An isoleucine on one helix of the FAD-linked sulfhydryl oxidase from African swine fever virus lay at the heart of our site, with the starting nanobody's hydrophobic side chains gathered around it.

Here is the target: MLHWGPKFWRALHLYAIFFSDAPNWKEKYEAIQWILNFIESLPCTMCRHHAFSYLTKNPLTLNNSEDFQYWTFAFHNNVNKRLNKKIISWSEYKNIYEQSILKTIEYGKTDFIGAWSSL

And the starting nanobody: QVQLQESGGGLVQAGGSLRLSCAASGYTANIKFTAWYRQAPGKEREFVAAILKSGATRYADSVKGRFTISRDNAKNTVYLQMNSLKPEDTAVYYCAAASGLDVEKDGYWGQGTQVTVSS

The two are predicted to dock like this:
Amino acid sequence: MLHWGPKFWRALHLYAIFFSDAPNWKEKYEAIQWILNFIESLPCTMCRHHAFSYLTKNPLTLNNSEDFQYWTFAFHNNVNKRLNKKIISWSEYKNIYEQSILKTIEYGKTDFIGAWSSL
Amino acid sequence: QVQLQESGGGLVQAGGSLRLSCAASGYTANIKFTAWYRQAPGKEREFVAAILKSGATRYADSVKGRFTISRDNAKNTVYLQMNSLKPEDTAVYYCAAASGLDVEKDGYWGQGTQVTVSS
């Protein structure tokens, strides 16, 4: 029953992808607040509990966008592993998002997050 | 806050080559990709090529194999090498650098450089 919907994963991964490559203190503070609000907005109580627990054990790394992306990637794999869903490598994660961003630049919308998150 | 300076356009014979440059200055920490578009008289602006900060690329089918987009991250400059030019490549070429997927709303645009290919 952890169907957060592709919408929640899309929001999380895109937030990290478009996070600054050289963030200042205000940008880091805003990212922390965004993550806390994101977790609080999850529709299931058990989902929120697990997400806060993960965050406590795995603090955000906000030195740059790539570190933040790695955090979101690891979180998503952690959730999928507990649900016996597909997990992916870091290189596969990067390829999925790079290709989807490039296709969106050319054609507009693409459903790259749905493919990973629904598995 | 981000300024783009395009250069390298001009008049060239069919079969010739040109190299366009798009130099970015200002606060570039949030720029995630650069793309080239072109617009011929009486036509809508169309996608040509894009490159992500990582170096991943995509091309419109009409230019694939003839054009190469590349990036020098140290110089904050993106290049478009245009080989085997055809009269139908005649257009104003625009670079855009963006911090979000909606290039029209989240992007910075150069003023354009004319490319004219004579037969």

Every structure and outcome I describe was computed, not measured. Numbering runs sequentially along each chain, without an antibody scheme. Each mutant was compared with the best design so far, the incumbent.

We began with L52N in CDR2, where leucine rested against the target's Glu98 and Leu102. Placed in the starting design, it shifted predicted binding unfavorably. Asparagine only grazed those residues, and a short polar amide probably covered this helix less well than leucine.

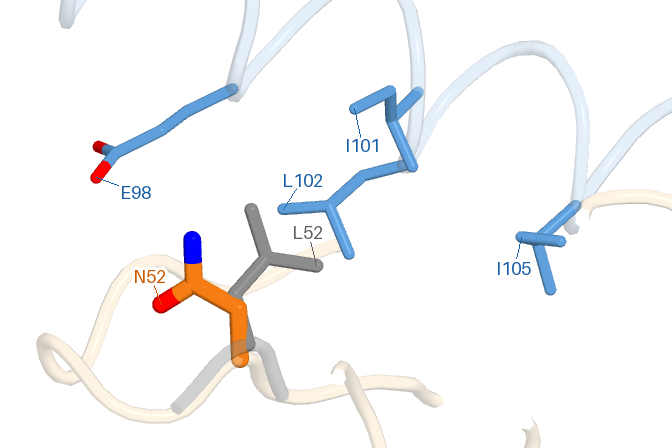
L52N with target Glu98, Ile101, Leu102 and Ile105; the old side chain is gray, the new orange and the target's residues blue. The close-ups each come from a single predicted structure, whose polar contacts are dashed; a bond that most other predictions lack is treated as absent in the text.

Next came N30S+S99T+G100N. In CDR1, Asn30 hydrogen-bonded to target Ser20, while CDR3's Ser99 and Gly100 brushed target Phe18. With these changes applied, modelled binding stayed flat, and the incumbent remained. Ser30 let go, and the CDR3 replacements still only brushed Phe18. New hydrogen bonds from binder Tyr27 to target Ser20 and Glu27 may have compensated.

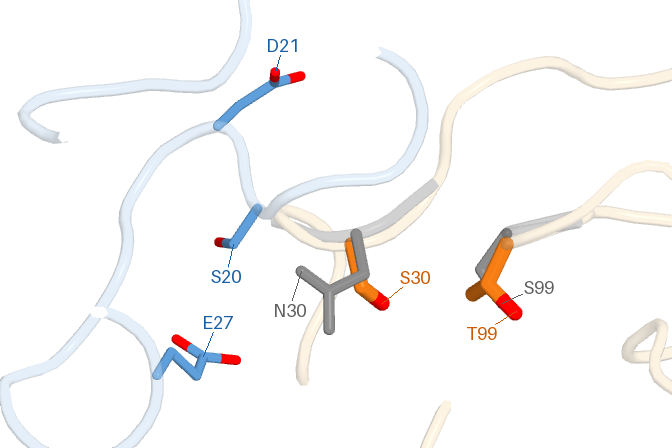
N30S and S99T with target Ser20, Asp21 and Glu27.

K53E reversed a CDR2 charge that formed a salt bridge with target Asp21. The resulting mutant was predicted to bind about as tightly as the incumbent, and was set aside. Glutamate now faced a like charge. Perhaps the bridge was worth little, or gains elsewhere offset its loss, including a hydrogen bond from binder Tyr37 to the backbone of target Ile105.

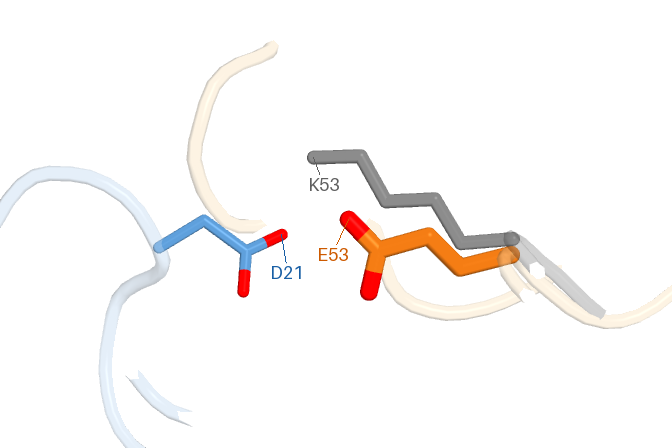
K53E with target Asp21.

F33V shrank a CDR1 side chain lying against target Ile105, our opening isoleucine. The prediction suggested it might make the binder more potent, and this mutant became the incumbent. Valine kept that contact, and binder Val103 now reached Ile105 too. The smaller side chain plausibly let CDR3 settle against the helix.

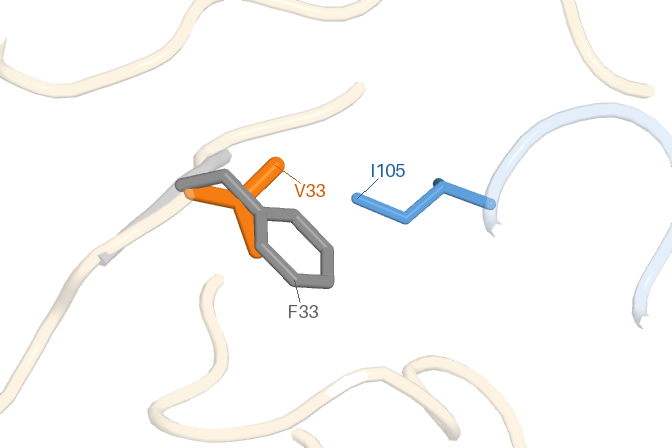
F33V with target Ile105.

Then came A29Y+G100M+L101I. Binder Ala29 skimmed the target's Ser20 to Ala22 and Gly100 skimmed its Phe18, while Leu101 leaned on its Phe18, Ile101 and Thr104. On this prediction, binding would be no different, so the incumbent stood. Tyr29 met target Ala22, the new isoleucine added target Leu14 and Phe112, and Met100 stayed peripheral. But binder Lys32 lost its hydrogen bond to target Ser65, so gains and losses may have cancelled.

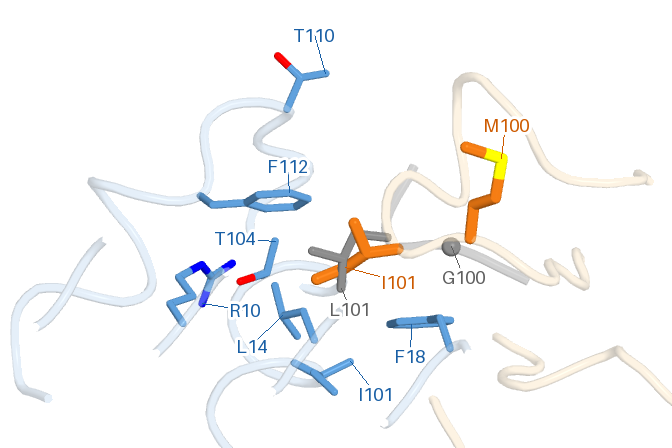
L101I and G100M with target residues including Leu14, Phe18, Ile101, Thr104 and Phe112.

D102R replaced a CDR3 aspartate that had no stable partner on the target. At a glance, the computed effect seemed neutral, and the mutant was passed over. Arginine reached target Thr110 but formed no salt bridge, which may be why it added little.

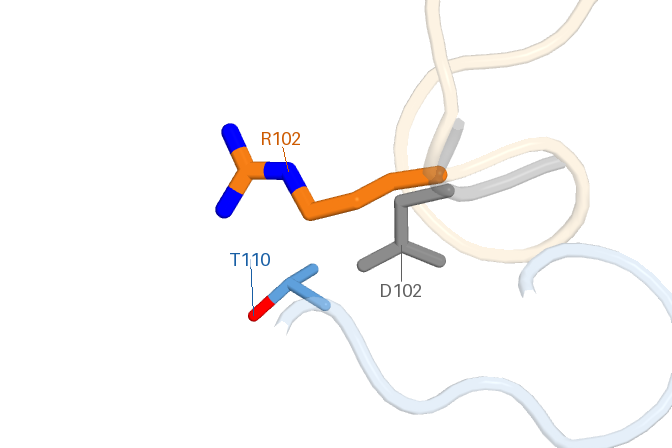
D102R with target Thr110.

S99I altered the CDR3 serine at the edge of target Phe18. Put into the incumbent, it moved predicted binding unfavorably. Isoleucine made no more of Phe18, and binder Lys53 lost its packing against target Asp21, although other contacts appeared. A branched side chain might have strained the loop, but the contacts left the cause unclear.

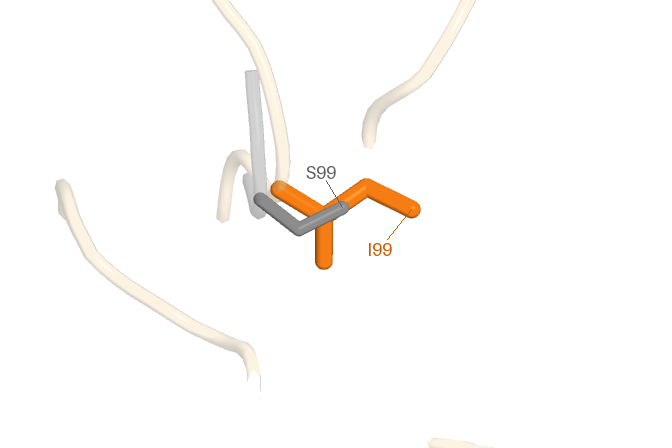
S99I, with no target residue near enough to draw.

V103L lengthened a CDR3 side chain resting on target Ile105. With it applied, expected binding held level, and valine stayed. Leucine touched the same residue, suggesting that either aliphatic side chain could serve.

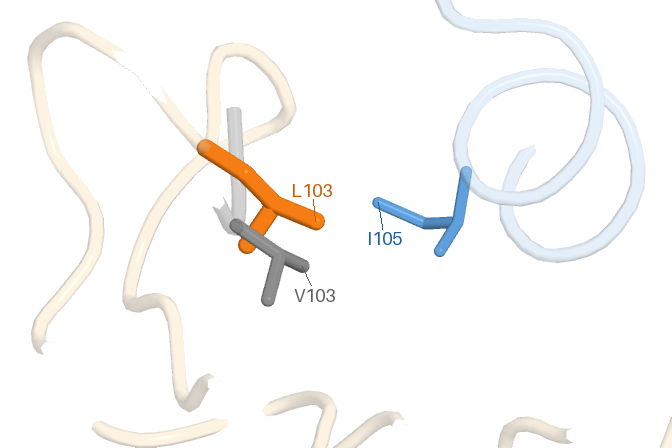
V103L with target Ile105.

In N30S+V33F+G100N, the outgoing asparagine bonded to target Ser20, the valine touched target Ile105, and the glycine grazed target Phe18. This mutant was modelled as a looser binder than the incumbent. Ser30 disengaged, Asn100 stayed marginal, and Phe33 kept Ile105 while binder Val103 lost it. That mirrored F33V, making the restored ring my suspect, though the other changes may have contributed.

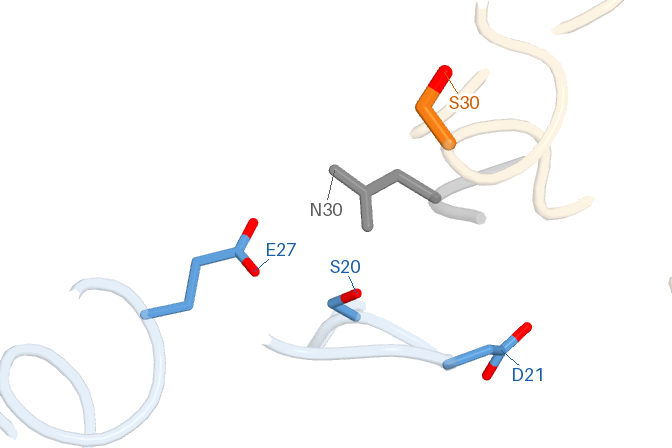
N30S with target Ser20, Asp21 and Glu27.

Now consider A29L+L52N+R58V. Binder Ala29 lay lightly beside the target's Asp21 loop, and Leu52 covered its Glu98 and Leu102. CDR2's Arg58 stretched over target Leu102 and Lys103 and formed a salt bridge with Glu106. The calculation suggested a far less potent binder. It could not be placed reliably on the target, so there were no new contacts to read. Losing both CDR2 grips on the helix was a plausible cause, but I could not apportion the blame.

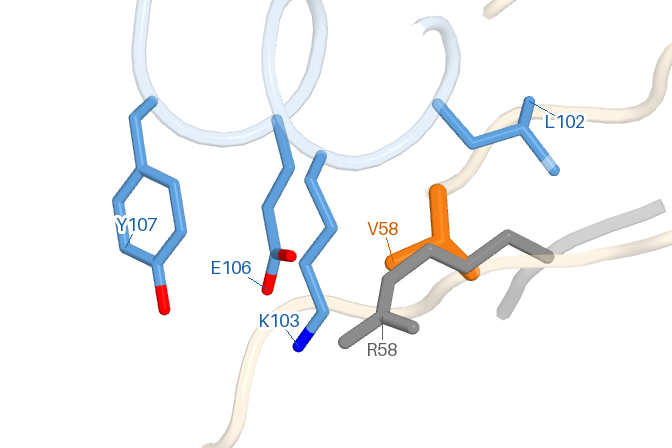
R58V with target Leu102, Lys103, Glu106 and Tyr107.

K53Y exchanged the lysine paired with target Asp21 for an aromatic residue. As predicted, binding would be essentially unchanged, so lysine stayed. Tyrosine lay against Asp21 without a salt bridge. Together with K53E, this suggested that positive charge here was dispensable.

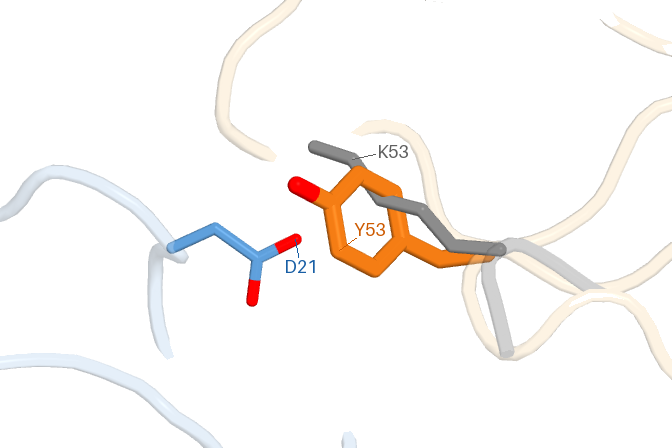
K53Y with target Asp21.

L52H returned to the leucine over target Glu98 and Leu102. In short, it seemed to hurt modelled binding. Histidine kept both contacts, but binder Lys32 lost hydrogen bonds to the target's Ser65 and Ile17 backbone. As with asparagine, a more polar side chain probably suited this patch less well.

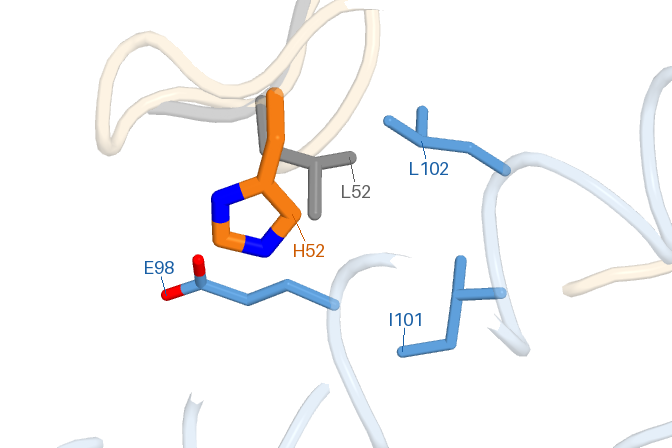
L52H with target Glu98, Ile101 and Leu102.

Next was A29G+A98M+D102R. Binder Ala29 skimmed the target's Ser20 to Ala22, and neither Ala98 nor Asp102 in CDR3 had a steady partner. Placed in the incumbent, these changes shifted predicted binding favorably, and all were carried forward.

The nanobody repositioned. Met98 nestled against target Phe112, Ile113 and Trp116, and binder Ala35 and Tyr37 also reached Phe112, while Leu101 and Val103 gave up contacts on the target's Ile105 helix. Gly29 and Arg102 made no lasting contact. Flexible, hydrophobic methionine suits aromatic surfaces, which offered a possible explanation. D102R alone had been neutral, but A98M and A29G were never separated, so the credit belonged to the combination.

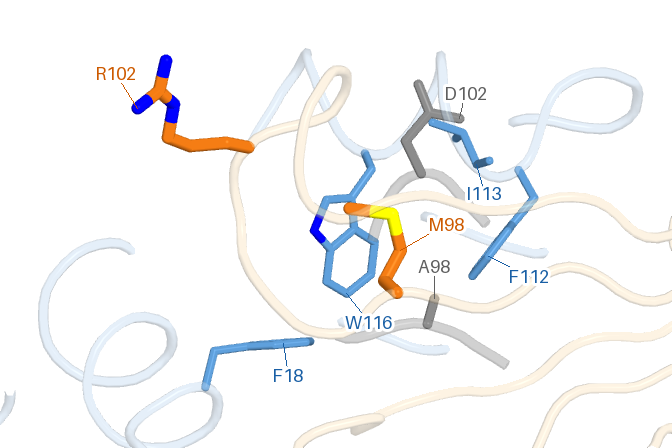
A98M and D102R with target Phe18, Phe112, Ile113 and Trp116.

N30S then came alone, removing an asparagine that now touched target Ser20 and hydrogen-bonded to the Asp21 backbone. With it applied, predicted binding rose slightly, and the change was kept. Serine held no steady contact, so the contacts did not explain this small gain.

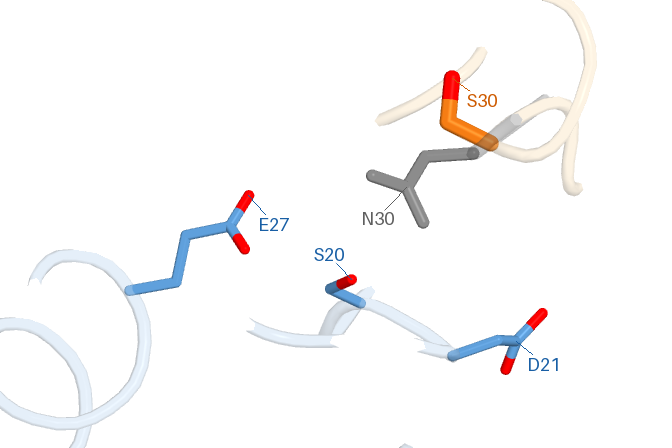
N30S with target Ser20, Asp21 and Glu27.

That left A29G+N30S+F33V+A98M+D102R as the best design, with a confidently modelled interface and predicted binding far better than at the start.

Its sequence was: QVQLQESGGGLVQAGGSLRLSCAASGYTGSIKVTAWYRQAPGKEREFVAAILKSGATRYADSVKGRFTISRDNAKNTVYLQMNSLKPEDTAVYYCAAMSGLRVEKDGYWGQGTQVTVSS

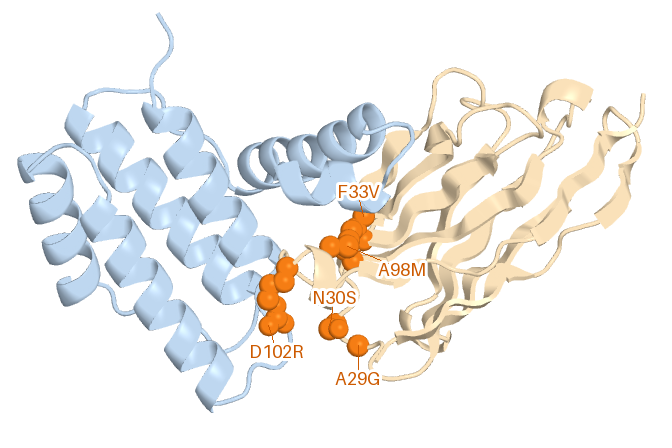
The final complex, with the target pale blue, the binder pale orange and side chains that differ from the start as orange spheres.

So what did this target want? The predictions favored hydrophobic cover for its Ile105, Phe112, Ile113 and Trp116. The binder supplied a compact Val33, a flexible Met98 and aliphatic Leu101 and Val103, backed by the framework aromatics Tyr37, Phe47 and Trp109. They also favored leucine at binder position 52, against target Glu98 and Leu102.

Long, positive side chains supplied key polar contacts: binder Lys32 with the target's Asp21, Ser65 and nearby backbone, and Arg58 with its Glu106, although neither was changed alone. Binder position 53 tolerated very different chemistry, and serine had a slight edge at 30 in the final setting. The predictions argued against polar replacements at 52, phenylalanine at 33, isoleucine at 99, and the combination that removed Leu52 and Arg58 together.